Student: The target is a DUF3788 family protein, and the site is a mostly helical surface where small nonpolar side chains sit among acids, amides and lysines. How does an antibody cover the greasy parts while giving the polar groups something in exchange for their water?

Here is the target: MAISAFDDRSKQPTEEYLKATLGSAYALWTDLQNQIALTYSASPEWGYASKKSGWGMRMRAEKGKRVVLYMTPCKDYFIASFALGEKAVEALHESDLPASVLEIIDSAQKYVEGRAVRLEVRSAADVSSVVKIAAAKMAN

And the starting antibody Fv: VH: QVQLVQSGAEVKKPGASVKVSCKASGYNFNHFNIHWVRQAPGQGLEWMGYIYPGFGETKYNEKFKGKATMTSDTSASTAYMELSSLRSDDTAVYYCARSFLAIYNSDYWGQGTTVTVSS VL: DIVMTQSPSTLSASVGDRVTITCKASQSVLYQLAWYQQKPGKAPKLLISDATTLRSGVPSRFSGSGSGTEFTLTISSLQPDDFATYFCQQYRSLPLTFGQGTKLEIK

A model of the two together, with the target as the first chain:
Amino acid sequence: MAISAFDDRSKQPTEEYLKATLGSAYALWTDLQNQIALTYSASPEWGYASKKSGWGMRMRAEKGKRVVLYMTPCKDYFIASFALGEKAVEALHESDLPASVLEIIDSAQKYVEGRAVRLEVRSAADVSSVVKIAAAKMAN
Amino acid sequence: QVQLVQSGAEVKKPGASVKVSCKASGYNFNHFNIHWVRQAPGQGLEWMGYIYPGFGETKYNEKFKGKATMTSDTSASTAYMELSSLRSDDTAVYYCARSFLAIYNSDYWGQGTTVTVSS
Amino acid sequence: DIVMTQSPSTLSASVGDRVTITCKASQSVLYQLAWYQQKPGKAPKLLISDATTLRSGVPSRFSGSGSGTEFTLTISSLQPDDFATYFCQQYRSLPLTFGQGTKLEIK
């Protein structure tokens, strides 16, 4: 089973199916997307990463063409994903992130491109945490 | 304990300059923006701009370009704001405040520095 | 520039009263709105971020509501320590802008 609820490579998600799949999380998805788009002049890009991952949305900033985050739609929630460098992680330890979020960041697997941080987004508080992580990434 | 401590009150004549300091402690100076906010007597709060000490990047409210210059000294964990060509309507309390990067609400404020411009 | 308009400008109230202060934005700020309390001769103190999130150490009698263009700060039972000036601030776009303030006075 793919991580994304949308696992058919030939069928990019439509807005109708996205809303139906996300349910109550659709409001959180659009809110996060709007905040990231406005803050970083970022554009959404759908992509099919692999059979394991499925379809996800990449938010790419206009300046420097940096990827701000990936958003993977699931049934009634979504996953916000980042590749974080160590400078961003260090800054986040001085933020007001919940201890549980900091623990997720600290335990995340390290790769050449950075830590693979994944957060489930199910509430407005989760959106607030993701916005802070994005700020730290984009400042470093 | 996060703290922002500003330099003391200043009395200046029109045409002079003043440089206000804001010394940060209790956190990594390079992880936060330092904003400058003014409050004229009996008036509200007016955002002047910020400096990000991590890269020395500044953003100014257009109203204060040419009037205010914001700098920082990372080794001293200190931000500065210089006001040039002072006029009587520059009389105000000037605050520094920090924000977590692009999240521009301010959780800690300096005590304020009163600048009085009179002949 | 996003104009923030507070009402009322001055509010007289007694200890124990429920008070409400309104802040209107000239265009949507989503929920990127903060409320500050300022006492005479003191720096502003952050009370609420993201329109509704109560900051650590702020008494639970304070609450915020609203999104988009209209926001409300409510004090459910006014205490002597609450007589101050209150400001809203949007942080959706630069320049950052504050409301003109609401002075809360003892009746």

Tutor: We can compare variants, each against the parent sequence, meaning the best so far. Every structure and binding outcome here is a computer prediction based on a modelled interface, with nothing measured. Numbering runs sequentially along each chain, and binder residues are labelled heavy or light.

Student: What happens in round one, with light Y31A and D50F?

Tutor: The pair comes out behind in the prediction. In the parent sequence, light Tyr31 rests against target Asp31 and light Asp50 hydrogen-bonds to target Ser128. The variant cannot be placed reliably, but alanine lacks the ring and phenylalanine cannot make that bond, so either loss could matter.

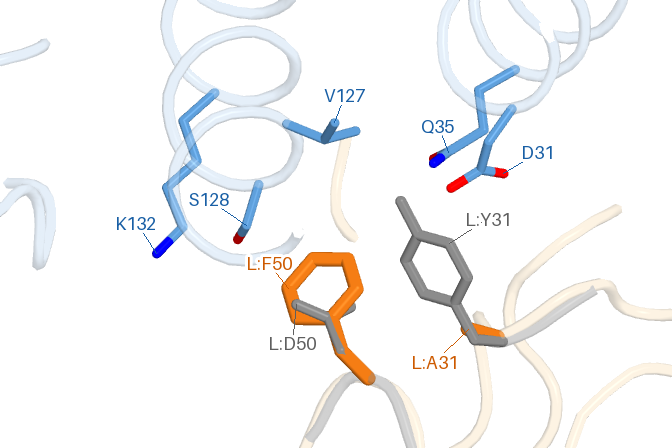
Light Y31A and D50F laid onto the parent's pose near target Asp31 and Ser128, with old side chains gray, new ones orange and target residues blue. In every panel, a dashed line is a polar contact in that particular model; the description keeps to bonds found in a majority of the models.

Student: And heavy F55K with light Q32R?

Tutor: The modelled interface improves greatly, and this becomes the parent sequence. In CDR-H2, heavy Phe55 lay against target Ala139, whereas lysine hydrogen-bonds to that residue's backbone. In CDR-L1, light Gln32 only grazed target Gln35, and the longer arginine packs against it. A donor for a backbone carbonyl and extra reach may both help, though their shares are unknown.

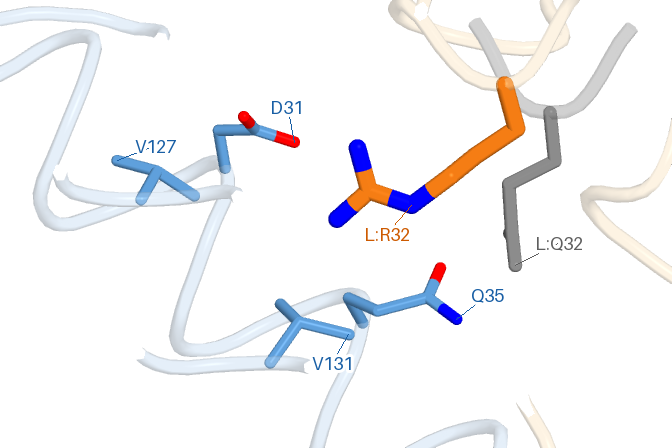
Light Q32R beside target Asp31, Gln35, Val127 and Val131.

Student: Round three combines heavy H31W, F100V and A102F. How does it fare?

Tutor: It scores far below the parent sequence, with no dependable pose. Heavy His31 had touched target Glu90 and Ala91 and hydrogen-bonded to Glu94. In CDR-H3, heavy Phe100 had nestled among target Ala91, Leu92, Ser95, Lys132 and Ala136, while heavy Ala102 skimmed target Thr39, Tyr40 and Ala135. Valine may leave a gap, and the new rings may crowd their neighbours.

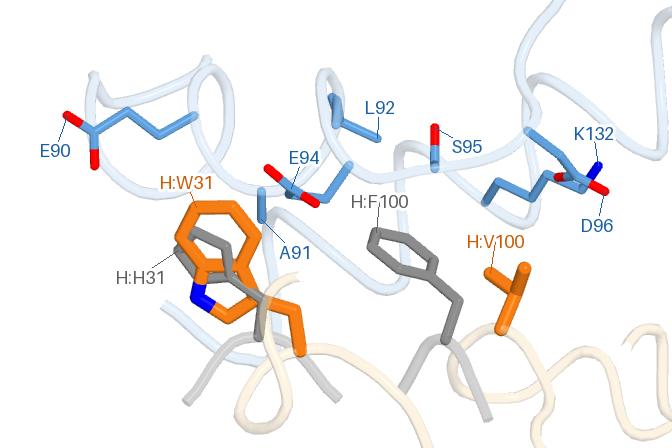
Heavy H31W and F100V with target Glu90, Ala91, Leu92, Glu94 and Lys132.

Student: What about heavy F32Y and light R32S?

Tutor: The modelled interface deteriorates sharply. Heavy Phe32 had packed against target Glu94, and light Arg32 against target Gln35. Serine gives up reach and tyrosine adds a hydroxyl to accommodate, but the variant's placement is too uncertain to show which matters.

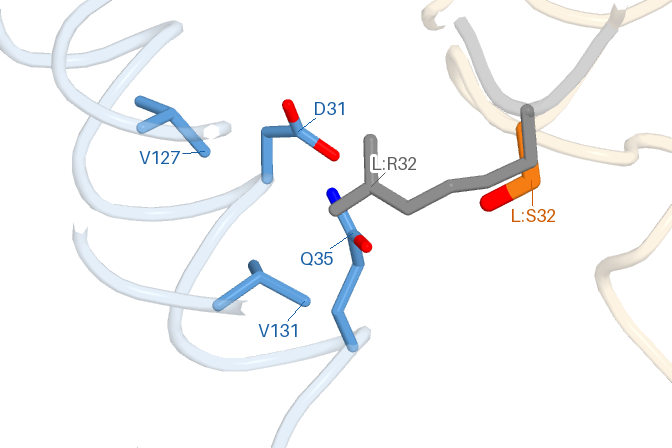
Light R32S near target Asp31 and Gln35.

Student: Heavy Y27N with light R55N?

Tutor: That comes out far behind in the prediction, and its geometry is unresolved. Heavy Tyr27 only brushed target Glu94, but light Arg55, in CDR-L2, formed a salt bridge with target Asp96. Short, neutral asparagine cannot replace that charge pairing, which is one plausible cost.

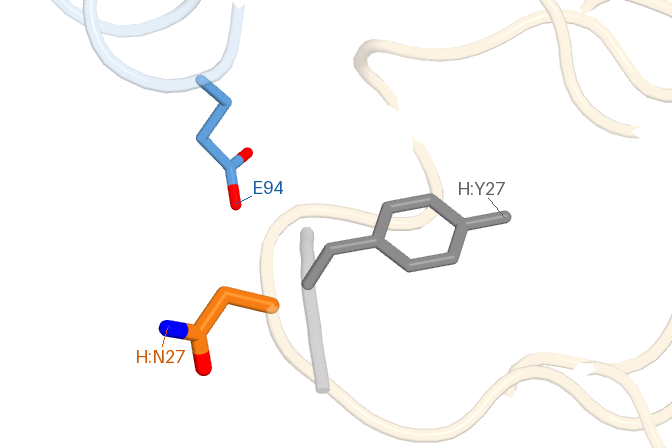
Heavy Y27N laid onto the parent's pose beside target Glu94.

Student: Round six makes light L30F and R32Y. What follows?

Tutor: It scores above the parent sequence, and both mutations are kept. Light Phe30 packs against target Asp31, which leucine hardly reached. Light Tyr32 maintains the packing on target Gln35 and adds a hydrogen bond to Asp31. The unchanged light Arg92 also gains hydrogen bonds to target Gln35, so the rings may help settle the light chain against this polar helix.

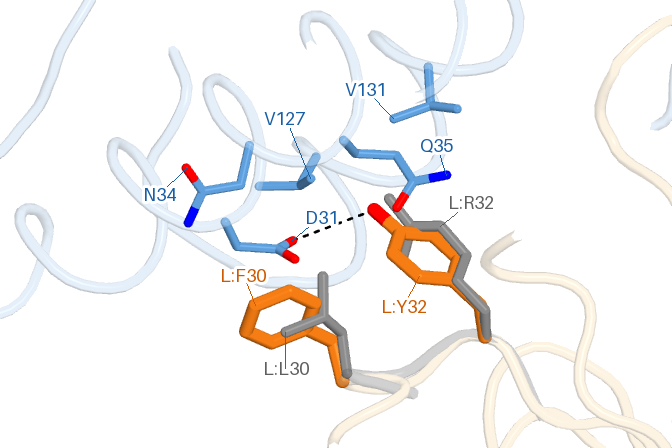
Light L30F and R32Y alongside target Asp31, Asn34 and Gln35.

Student: How do heavy F100L and I103T compare?

Tutor: They fall far behind in the prediction. Heavy Phe100 had spanned the patch between target Ala91 and Ala136, and heavy Ile103 had covered target Val131, Lys132 and Ala135. No trustworthy pose emerges, but losing a ring and introducing a hydroxyl probably suits this largely nonpolar surface poorly.

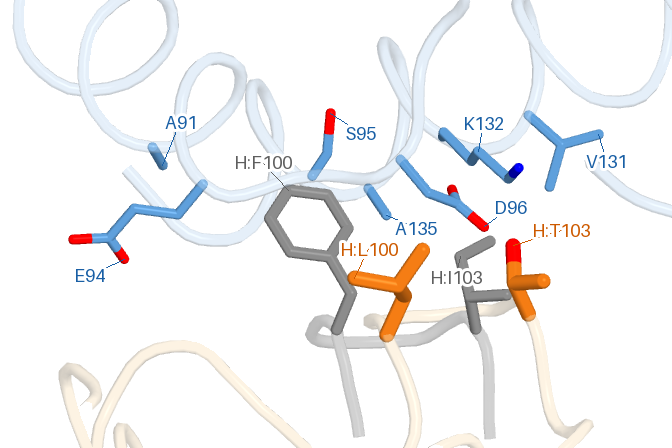
Heavy F100L and I103T with target Ala91, Val131, Lys132 and Ala135.

Student: And heavy H31N with light R92L?

Tutor: The variant scores below the parent sequence. Heavy Asn31 keeps histidine's contact with target Ala91 and its bond to Glu94, but loses Glu90. In CDR-L3, light Leu92 lies against target Gln35 and Leu38 without arginine's hydrogen bonds to Gln35. Light Tyr32 also loses its bond to target Asp31. The remaining packing apparently does not compensate.

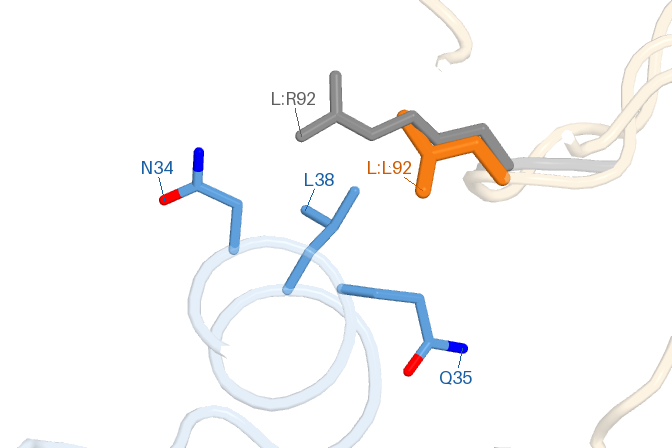
Light R92L facing target Asn34, Gln35 and Leu38.

Student: What does round nine, light Y32S and R92Y, give?

Tutor: The modelled interface deteriorates badly. Light Ser32 has no lasting contact, and light Tyr92 merely grazes target Asn34, so the bonds from these positions to target Asp31 and Gln35 vanish. Heavy Leu101 and Ile103 lose some packing too, suggesting a wider shift. New hydrogen bonds, from heavy Lys55 to the target Met138 backbone and heavy Tyr104 to target Lys132, do not rescue it.

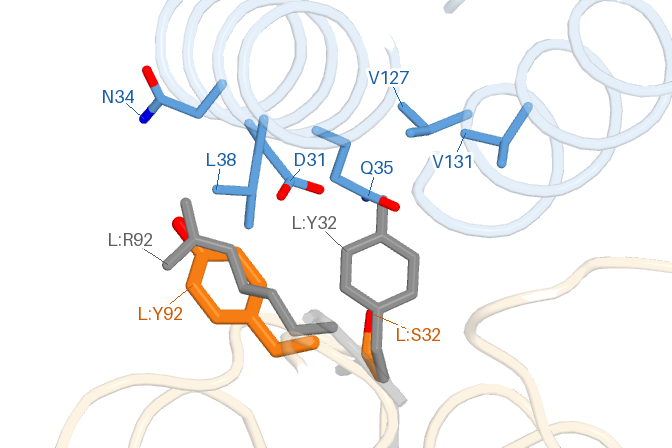
Light Y32S and R92Y near target Asp31, Asn34, Gln35 and Leu38.

Student: Heavy H31M and light F30Y?

Tutor: Together they score far below the parent sequence and leave the pose uncertain. Methionine cannot reproduce the hydrogen bond from heavy His31 to target Glu94, and tyrosine adds a hydroxyl where light Phe30 met target Asp31. Either could be responsible.

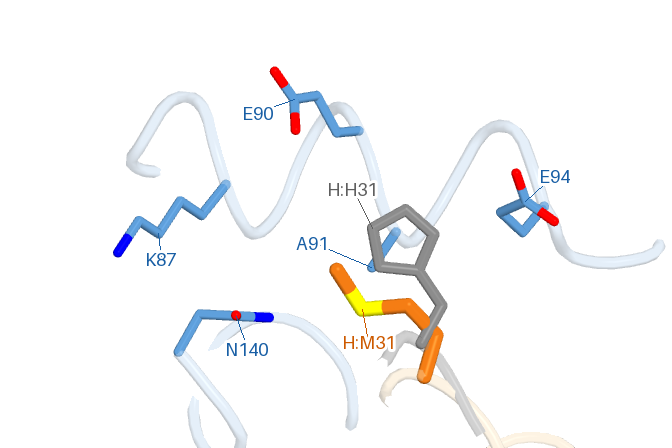
Heavy H31M among target Glu90, Ala91 and Glu94.

Student: What about heavy Y27L with light R92A?

Tutor: In the prediction, it comes out far behind. Heavy Leu27 brushes target Glu94 much as tyrosine did, and heavy His31 gains packing there. Light Ala92, however, scarcely reaches target Gln35 and Leu38, and light Tyr32 again loses its bond to target Asp31. The contacts point toward the missing arginine, although heavy Tyr27 might also support its own loop.

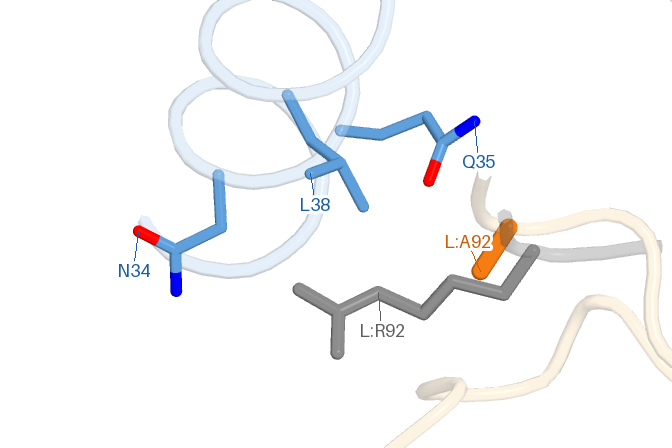
Light R92A opposite target Asn34, Gln35 and Leu38.

Student: Round twelve pairs heavy Y27F with light D50E. What is the result?

Tutor: It scores far below the parent sequence. Heavy Phe27 stays marginal at target Glu94. Light Glu50 keeps the bond to target Ser128 and adds a salt bridge to Lys132, while heavy Tyr52 gains a bond to the target Ala139 backbone. Yet hydrogen bonds disappear from light Tyr32 to target Asp31 and from light Arg92 to target Gln35. Perhaps the longer acid displaces the light chain, but these mixed changes do not explain so large a drop.

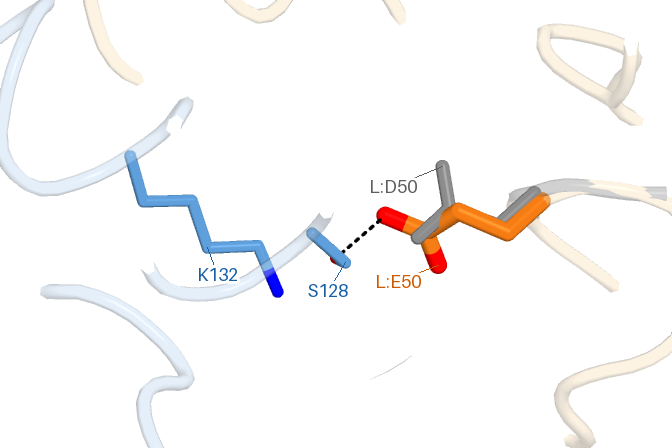
Light D50E with target Ser128 and Lys132.

Student: And heavy Y27R with light R55I?

Tutor: The modelled interface deteriorates severely, with no reliable placement. Isoleucine cannot form light Arg55's salt bridge to target Asp96, and arginine replaces the heavy-chain ring that skimmed target Glu94. These positions also changed together in round five, so their effects remain entangled.

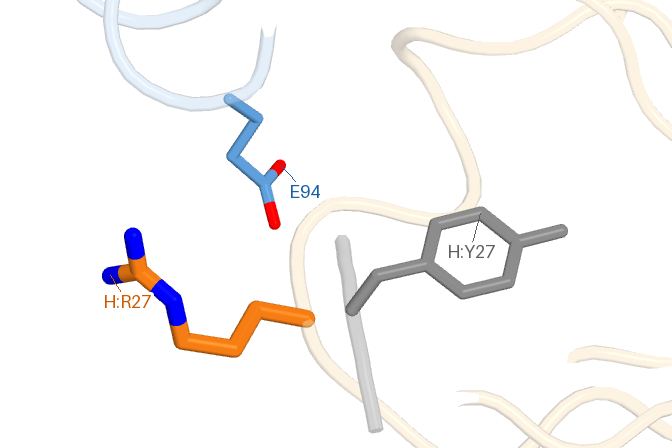
Heavy Y27R laid onto the parent's pose near target Glu94.

Student: How about heavy F32W and Y52L?

Tutor: They come out behind in the prediction. Heavy Trp32 hydrogen-bonds to target Glu94 where phenylalanine packed, but heavy Asn28 loses its backbone bond to that glutamate. Heavy Leu52 gives up tyrosine's contact with target Ala139, and heavy Phe100 slips off target Ala136. The new bond seems too little return for those losses.

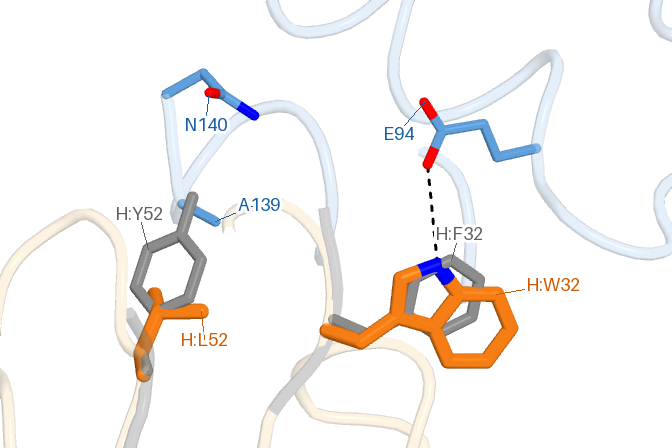
Heavy F32W and Y52L with target Glu94, Ala139 and Asn140.

Student: What happens with heavy I103V and S106F plus light Y32N?

Tutor: The modelled interface improves, and all three mutations enter the parent sequence. Heavy Val103 retains only target Lys132 from isoleucine's contacts, and heavy position 106 has no steady contact before or after. Light Asn32 loses tyrosine's bond to target Asp31 and just grazes Gln35. Meanwhile, light Arg92 trades its backbone bond with target Gln35 for packing there and a bond to the target Asp31 backbone. Smaller neighbours may let that arginine settle differently, but the contacts do not clearly explain the gain.

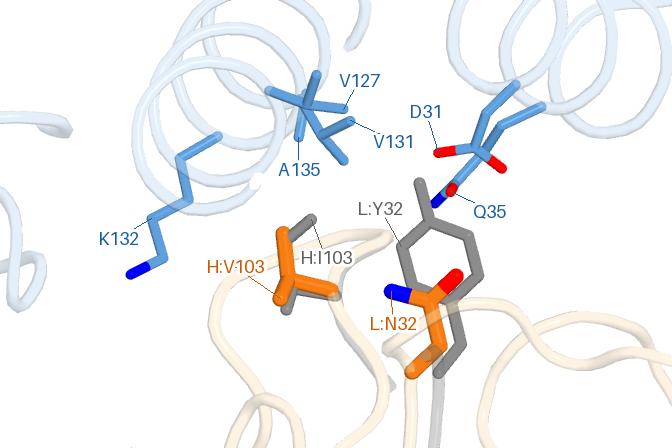
Heavy I103V and light Y32N with target Asp31, Gln35, Val131 and Lys132.

Student: And heavy F100V with L101W?

Tutor: This scores far below the parent sequence and yields no credible pose. Heavy Leu101 had fitted against target Ala135, Ala136 and Ala139, beside the broad contact made by heavy Phe100. Tryptophan may be too bulky over those alanines, and valine too small to replace the ring.

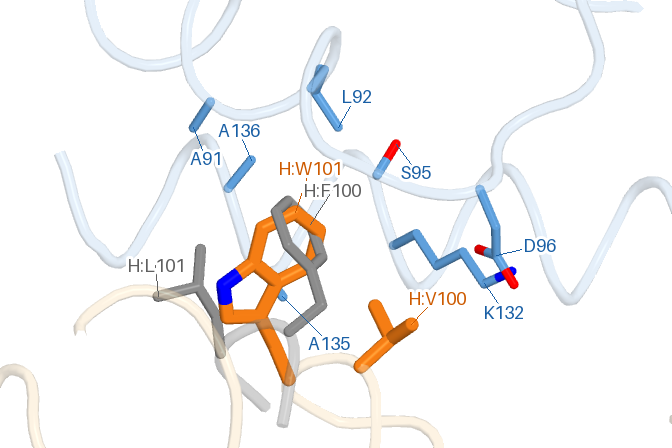
Heavy F100V and L101W near target Ala91, Leu92, Ala135 and Ala136.

Student: Which design leads overall?

Tutor: The one from round fifteen, which comes out far ahead of the start in the prediction and has a confidently modelled interface. Relative to the start, it carries heavy F55K, I103V and S106F, and light L30F and Q32N.

Its sequence is: VH: QVQLVQSGAEVKKPGASVKVSCKASGYNFNHFNIHWVRQAPGQGLEWMGYIYPGKGETKYNEKFKGKATMTSDTSASTAYMELSSLRSDDTAVYYCARSFLAVYNFDYWGQGTTVTVSS VL: DIVMTQSPSTLSASVGDRVTITCKASQSVFYNLAWYQQKPGKAPKLLISDATTLRSGVPSRFSGSGSGTEFTLTISSLQPDDFATYFCQQYRSLPLTFGQGTKLEIK

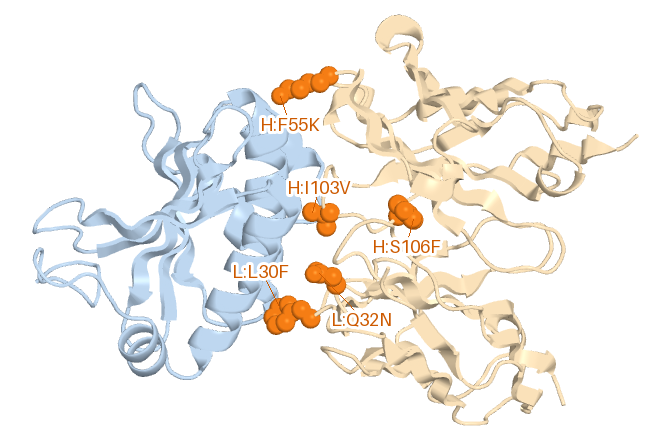
The whole final complex, with the target pale blue, the binder pale orange and side chains that differ from the start as orange spheres.

Student: So what does this target want from a binder?

Tutor: Mutations always came in groups, so preferences at single positions are inferences. The predictions favor a nonpolar CDR-H3: an aromatic ring at heavy 100 between target Ala91 and Ala136, leucine at heavy 101 over the alanines, and valine or isoleucine at heavy 103 against target Lys132.

Around that core they favor matched polar partners. Heavy His31 and the heavy Asn28 backbone bond to target Glu94, with heavy Phe32 packed alongside, and heavy Tyr52 and Lys55 bond to the target Ala139 backbone. Heavy Glu57 pairs with target Lys63, light Arg55 with target Asp96, and light Asp50 with target Ser128. Light Arg92 engages target Asp31 and Gln35, while the rings of light Phe30 and Tyr31 cover target Asp31 and Ala124, respectively. Light 32 accepts varied side chains, though both serine variants fall far behind.

The predictions disfavor shrinking heavy Phe100, enlarging heavy 101 or 102, replacing heavy Tyr27 or His31, and removing light Arg55 or Arg92. They also suggest judging any new hydrogen bond or salt bridge by what the rest of the interface loses alongside it.